Nanobody substitutions against a bacterial DUF3791 domain-containing protein

Target sequence: MTDLKKKINYTVVCIAEFADRFDIAVKDAFNYLYKYQGIAFLKEHYDIEHTLSIDDAIDDLIIVCSNNGGYLK

Starting nanobody (VHH, 121 residues): EVQLVESGGGVVQPGGSLRLSCAASGFQFSEYNMYWYRQAAGIERELIASIDTGGFTLYVKSVKGRFTISRDNSENTMYLQMNSLRAEDTGLYYCATEPQRYRRSGEDLHWGQGTLVTVSS

Backbone model:
Amino acid sequence: MTDLKKKINYTVVCIAEFADRFDIAVKDAFNYLYKYQGIAFLKEHYDIEHTLSIDDAIDDLIIVCSNNGGYLK
Amino acid sequence: EVQLVESGGGVVQPGGSLRLSCAASGFQFSEYNMYWYRQAAGIERELIASIDTGGFTLYVKSVKGRFTISRDNSENTMYLQMNSLRAEDTGLYYCATEPQRYRRSGEDLHWGQGTLVTVSS
């Protein structure tokens, strides 16, 4: 699997797990993460984030989004 | 100083509709995100819908497609239109907002007193 495909797959997994954490639709989770800089964070910090547990990565996404105007906790 | 007052709760049959209102005062309403929470007996309050300052809305799966959150910044009022109501929608409905404008802390929200919705045949 190419590095780009690995990053895309990881991003998809994070979106799905974020959606499950908050009991929202996957599309809504993507729109929220995009709006509040969560997607940008995953792209920029992939090298570190993909080594963490998925729960730790979701915790980081919560913090990043909160720092950028988000409200899901 | 911050005041949130819910209204519009009542008794309704399954499949029915209700519209809740949240009248806000004591802060610059248009600058704050607004939330609807509900609390069923024996359960913690749960977020069910949100609307940010730009009008971006978010719903939990159990209400998506049935409930609509909206806000009217000129009237300092938030609404929840509830359609296709089910017995499991029974509970106290609270409006809430951030403790400070643009604050991104883990601090407690400001809460209204709640309005009771009972869905029963």

Numbering runs sequentially along each chain, without an antibody numbering scheme. The site combines helical target residues, including D28, N31, K35 and S66, with loops around I24 and Y71. In the starting design, binder Y35 in CDR1 and S50 in CDR2 rest against target Y71, and S50 also hydrogen bonds to it. Further along CDR2, D52 forms a salt bridge with target K35, F56 lies against target N31 and K35, and L58 meets target I24 and L72.

In the binder's framework, K61 contacts target D23 and I24, with a main-chain hydrogen bond to D23, and K64 pairs with the charge of target D28. In CDR3, R104 leans on target S66. Every structure and every effect on binding here comes from a computational prediction, not a measurement.

1. Carrying F56->R, the binder is predicted to interact with the target more weakly than the starting design does. The CDR2 phenylalanine lies against target N31 and K35, and with arginine there is no reliable bound arrangement. A ring can cover the hydrocarbon stem of a lysine, whereas arginine brings a like charge, which may explain the loss. The start remains the working design.

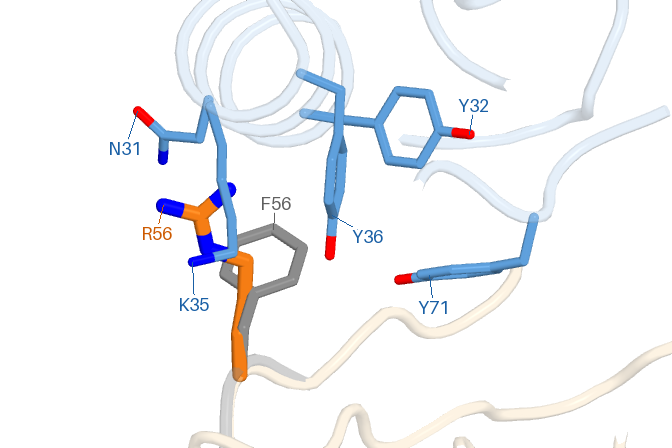
F56->R overlaid on the earlier pose, with the old side chain in gray, the new one in orange and target residues including N31 and K35 in blue. Each close-up shows one of several predicted models, with close polar atoms joined by dashes; the description keeps to bonds found in a majority of the models.

2. Let's talk about N33->F, F56->R and Q100->G. Together they hurt predicted binding. Binder N33 only grazes target G69 and Y71, Q100 has no consistent partner, and the variant cannot be placed with confidence. F56->R is already unfavorable alone, and the other substitutions fail to rescue it.

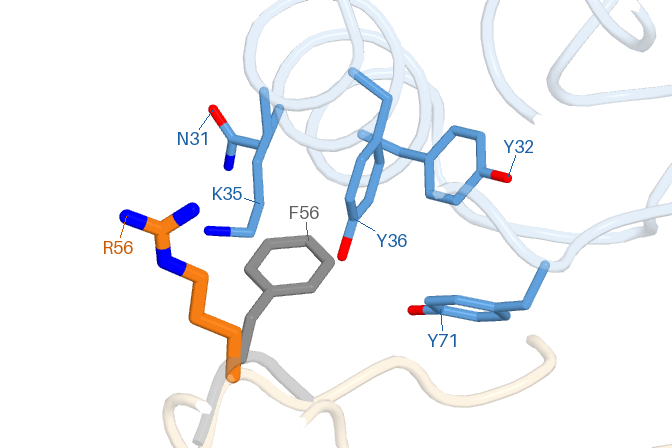
F56->R overlaid on the earlier pose, near target N31, Y32, K35 and Y36.

3. Of the two, the working design and the variant with Y59->F and R104->K, the better predicted binder is the working design. Binder Y59 brushes target I24 and D28, and R104 rests on target S66. Both substitutions are conservative, one removing a hydroxyl and the other keeping a positive charge, yet the complex becomes uncertain. The contacts do not explain why.

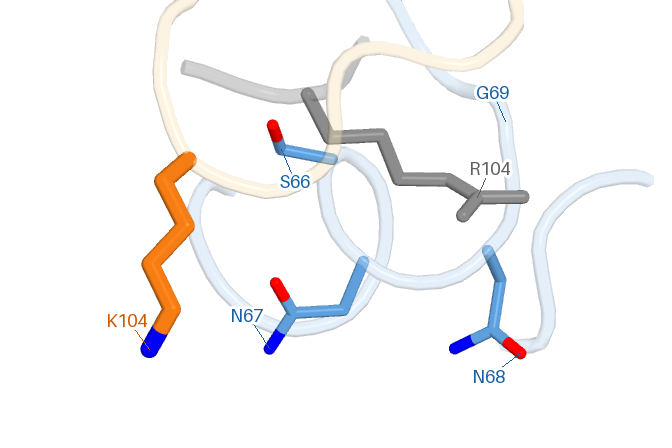
R104->K superimposed on the earlier pose, beside target S66 through G69.

4. E98->L: a worse binder, by prediction. This CDR3 glutamate has no stable contact with the target in the working design, so no lost interaction accounts for the variant's poorly defined placement. Replacing a charge with a hydrophobic group might change how the loop sits.

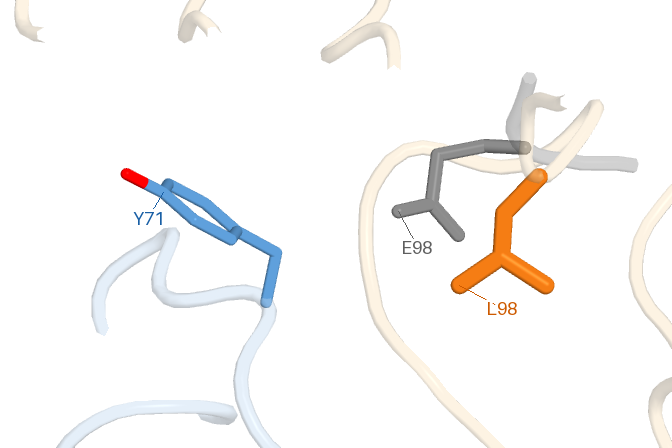
E98->L shown with target Y71.

5. With S50->M, L58->R and R104->Y, the modelled interaction is weaker than the working design's, and no dependable pose emerges. Methionine lacks the hydroxyl that binder S50 offers target Y71, while arginine puts a charge where L58 meets the hydrophobic target I24 and L72. Either could be costly, as could the new ring near target S66.

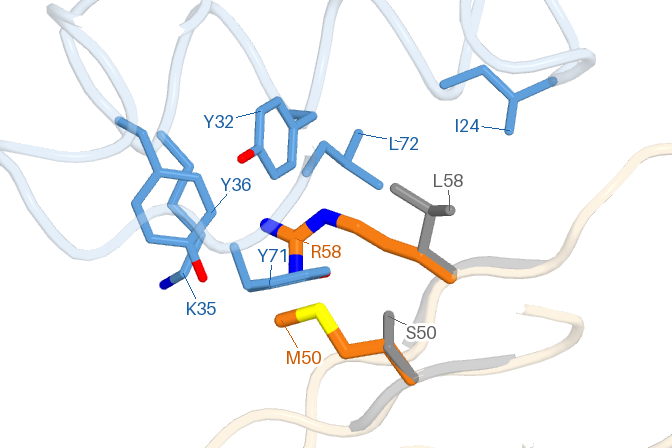
L58->R and S50->M laid onto the earlier pose, near target I24, Y32, Y71 and L72.

6. Consider S105->W. It is expected to hurt binding. The small CDR3 serine only skims target K73, and the tryptophan variant has no convincing fit. There may be too little room for an indole, though so light a contact says little.

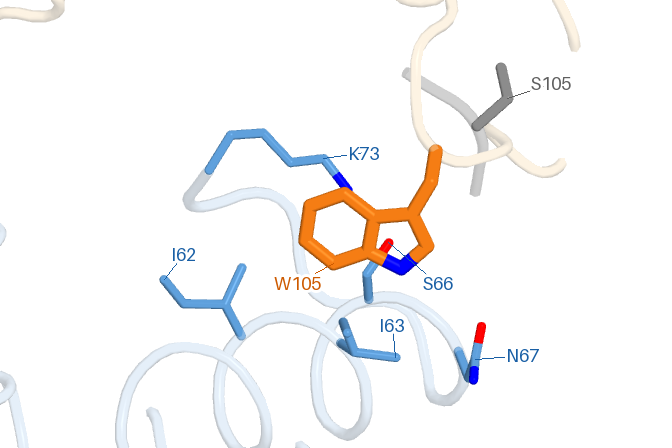
S105->W with target I62, I63, S66, N67 and K73.

7. Between the working design and the variant with N33->I, R104->L and S105->Q, the prediction favors the variant by far. In CDR1, I33 now packs against target Y71, which asparagine hardly reached, plausibly because a branched hydrocarbon suits an aromatic ring. Binder L104 still meets target S66, and Q105 only skims target K73. Elsewhere, CDR3 engages: E98 gains a salt bridge to target K73, Q100 hydrogen bonds to the backbone of target G69, and Y102 settles against target N68. No single substitution can take the credit, and all three enter the working design.

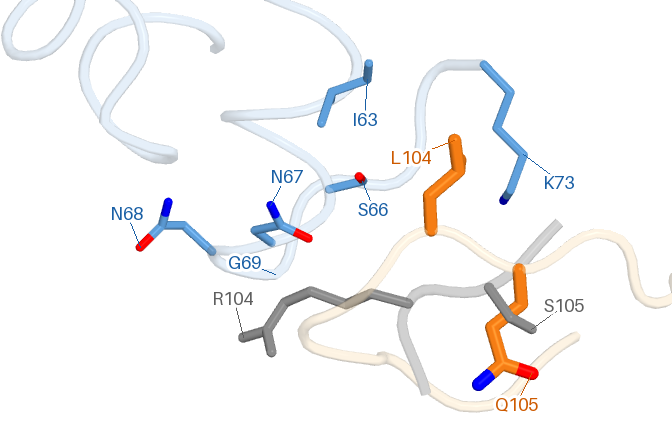
R104->L and S105->Q near target I63, S66, N68 and K73.

8. I33->W with Y102->T: a far worse predicted binder. Binder I33 sits against target Y71 and Y102 covers target N68 and G69, while the variant has no trustworthy placement. Tryptophan may crowd the first spot, and threonine may be too short to cover the second.

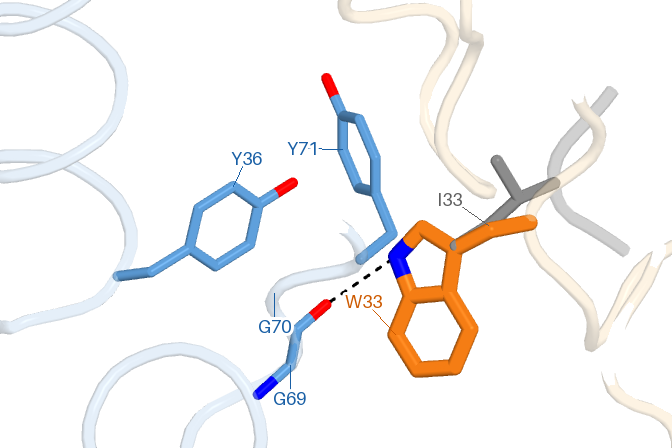
I33->W with target Y36, G69, G70 and Y71.

9. Carrying Y102->F and L104->P, the binder has a much weaker computed interaction than the working design. The original residues touch target N68 and G69, and target S66, respectively, but the new contacts cannot be assigned. Proline restricts the backbone and removes an amide hydrogen, so it could distort CDR3, although this pair does not separate that from the lost hydroxyl.

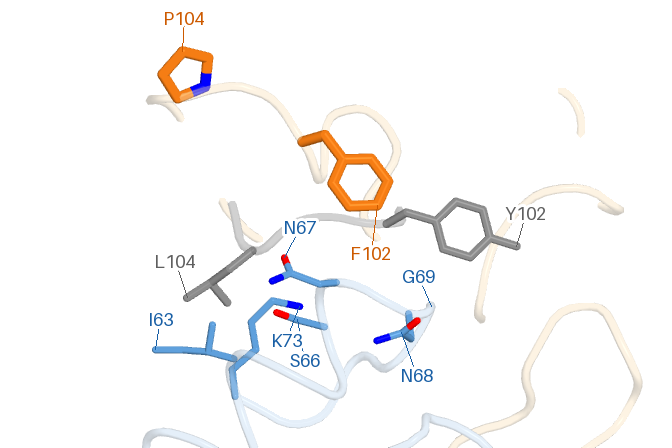
Y102->F and L104->P overlaid on the earlier pose, beside target S66 through G69.

10. Let's look at L104->R. It helps predicted binding and joins the working design. Leucine contacts target S66, whereas the restored arginine has no lasting partner, so direct contacts do not explain the gain. An exposed position may simply suit a charged residue. The result suggests that the advance in design 7 comes from N33->I, S105->Q or both.

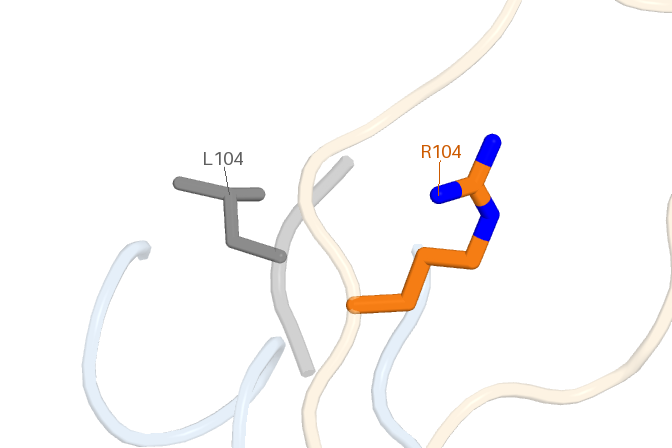
L104->R with the old binder laid onto the new pose and no target residue close enough to draw.

11. Of the working design and the variant with Y35->L, E98->R and Y102->I, the working design is predicted to bind far better. Binder L35 still touches target Y71, and L47 joins it. However, R98 trades the salt bridge with target K73 for hydrogen bonds to the backbone of target G69 and G70, and I102 only grazes target S66 and G69. Binder Q100 loses its bond to target G69, while K61 and K64 lose packing against target A25 and D28, respectively. Such scattered changes suggest a shifted binder, perhaps driven by the charge reversal.

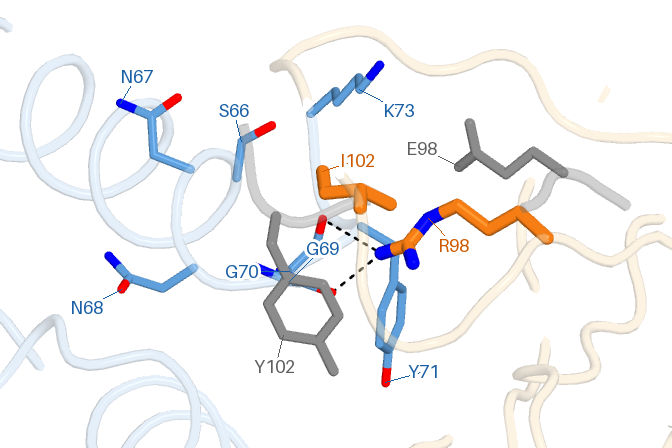
Y102->I and E98->R with target S66 through Y71 and K73.

12. Y35->W, F56->Y and Y102->H: a much worse binder in the model, without a settled pose. The original rings lie against target Y71, the target helix at N31, Y32 and K35, and target N68 and G69, respectively. All the replacements are aromatic too, so ring size or polarity apparently matters at one or more of these positions.

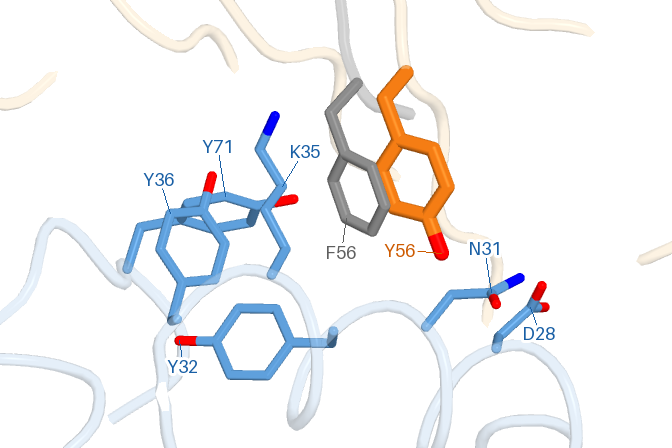
F56->Y near target D28, N31, Y32, K35 and Y36.

13. Carrying Q28->T, the binder forms a predicted interaction that roughly matches the working design's. Neither residue at this CDR1 position keeps in contact with the target, which probably explains the indifference. The substitution is not carried forward.

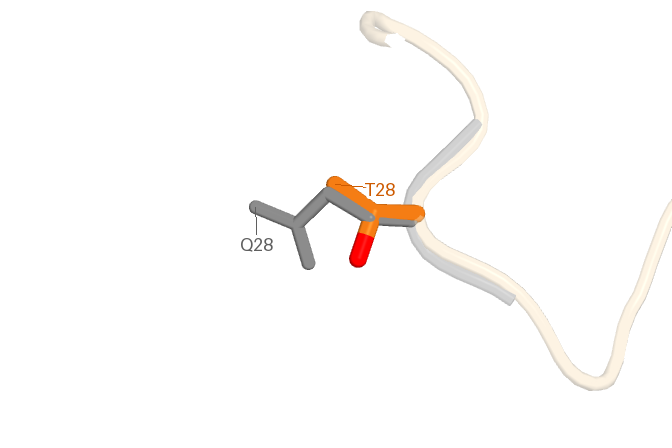
Q28->T, with no target residue near enough to show.

14. Let's take Y35->H with Y102->F. The pair improves computed binding and enters the working design. Binder H35 stays against target Y71, and F102 still covers target N68 and G69, so that packing needs no hydroxyl. Binder S50 loses its hydrogen bond to target Y71, which therefore looks dispensable. The contacts offer no clear reason for the gain, but the presence of F102 here makes proline the likelier problem in design 9.

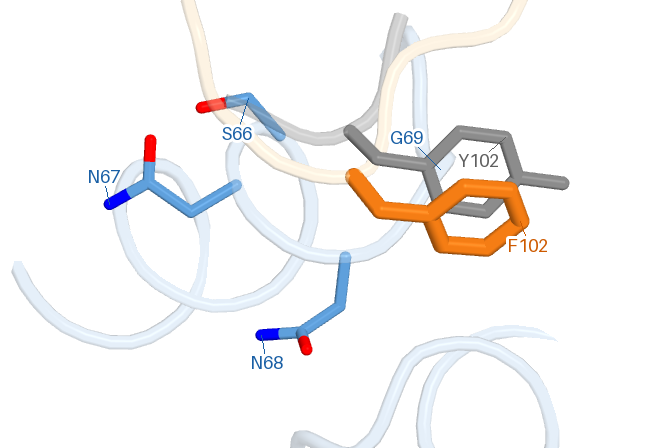
Y102->F beside target S66, N67, N68 and G69.

15. Set the working design against the variant with D52->N, F56->Y and L58->K, and the working design is by far the better predicted binder. Its D52 forms a salt bridge with target K35 and a hydrogen bond with target Y36, F56 lies along the same helix, and L58 nestles among target I24, Y71 and L72. The variant's position is unresolved. Neutralizing the aspartate, adding a ring hydroxyl and putting lysine in a hydrophobic patch are all plausible costs.

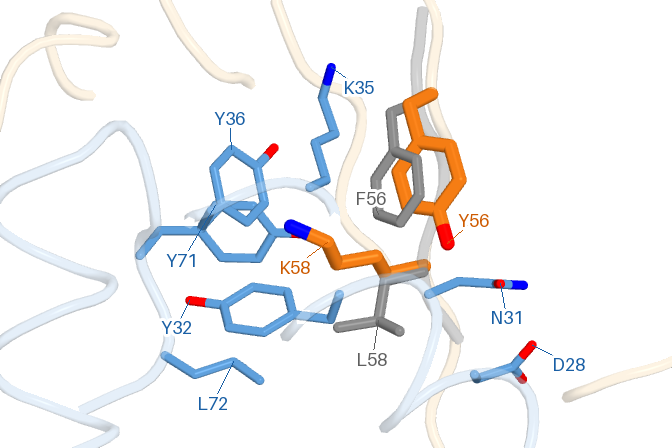
L58->K and F56->Y superimposed on the earlier pose, near target N31, Y32, K35, Y71 and L72.

16. S50->T with R101->Y: essentially no change in predicted binding. Binder T50 keeps the contact with target Y71, and Y101 rests on target G69 in place of a main-chain hydrogen bond. Binder R103 gains hydrogen bonds to target S66 and the backbone of target G70, while F102 leaves target N68 and G69. Gains and losses seem to cancel, and neither substitution is kept.

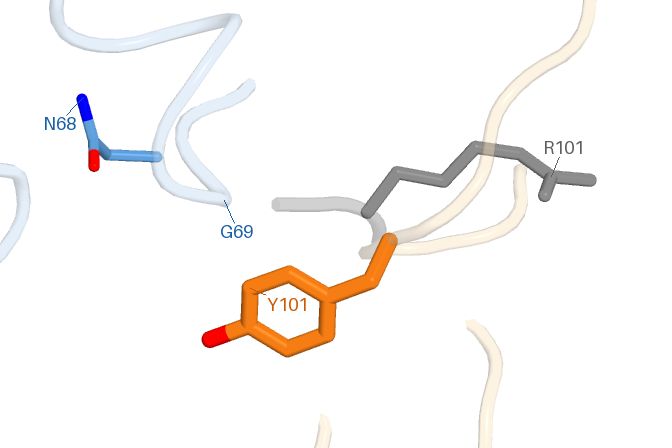
R101->Y with target N68 and G69.

17. With S50->M and L58->H, the expected interaction is far weaker than the working design's. Binder S50 and L58 both adjoin target Y71, with L58 also reaching target I24 and L72, and the variant finds no reliable fit. As in design 5, a longer residue at 50 accompanies a more polar one at 58, so crowding and lost hydrophobic contact cannot be told apart.

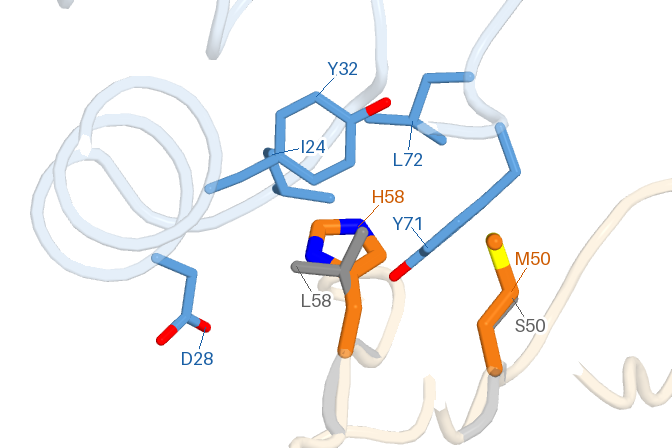
L58->H and S50->M laid onto the earlier pose, near target I24, Y71 and L72.

Design 14 is the best overall, with far better predicted binding than the start. It carries N33->I, Y35->H, Y102->F and S105->Q.

Its sequence: EVQLVESGGGVVQPGGSLRLSCAASGFQFSEYIMHWYRQAAGIERELIASIDTGGFTLYVKSVKGRFTISRDNSENTMYLQMNSLRAEDTGLYYCATEPQRFRRQGEDLHWGQGTLVTVSS

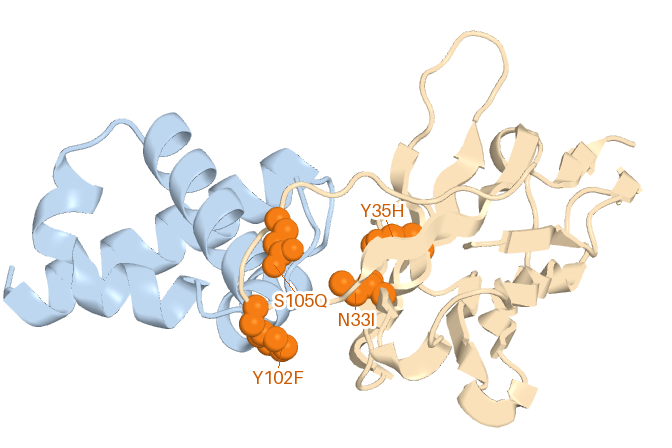
The whole final complex, with the target pale blue, the binder pale orange and side chains that differ from the start as orange spheres.

The predictions favor a binder that surrounds target Y71 with closely fitting side chains: isoleucine at 33, histidine or tyrosine at 35, a small serine or threonine at 50, and leucine at 58. Along the target helix bearing K35, they favor aspartate at binder 52 and phenylalanine at 56, while framework K61 and K64 pair with target D23 and D28. In the favored CDR3, E98 pairs with target K73, Q100 and R101 hydrogen bond to the backbone of target G69, and phenylalanine or tyrosine at 102 covers target N68 and G69. Arginine is preferred to leucine at binder 104, despite lacking a regular partner in the best design.

On the binder, single substitutions argue against arginine at 56, leucine at 98 and tryptophan at 105. With less certainty, because they appear only in combinations, the predictions also disfavor bulky rings at 33, tryptophan at 35, methionine at 50, loss of the negative charge at 52 or its reversal at 98, tyrosine at 56, basic or polar residues at 58, smaller residues at 102 and proline at 104.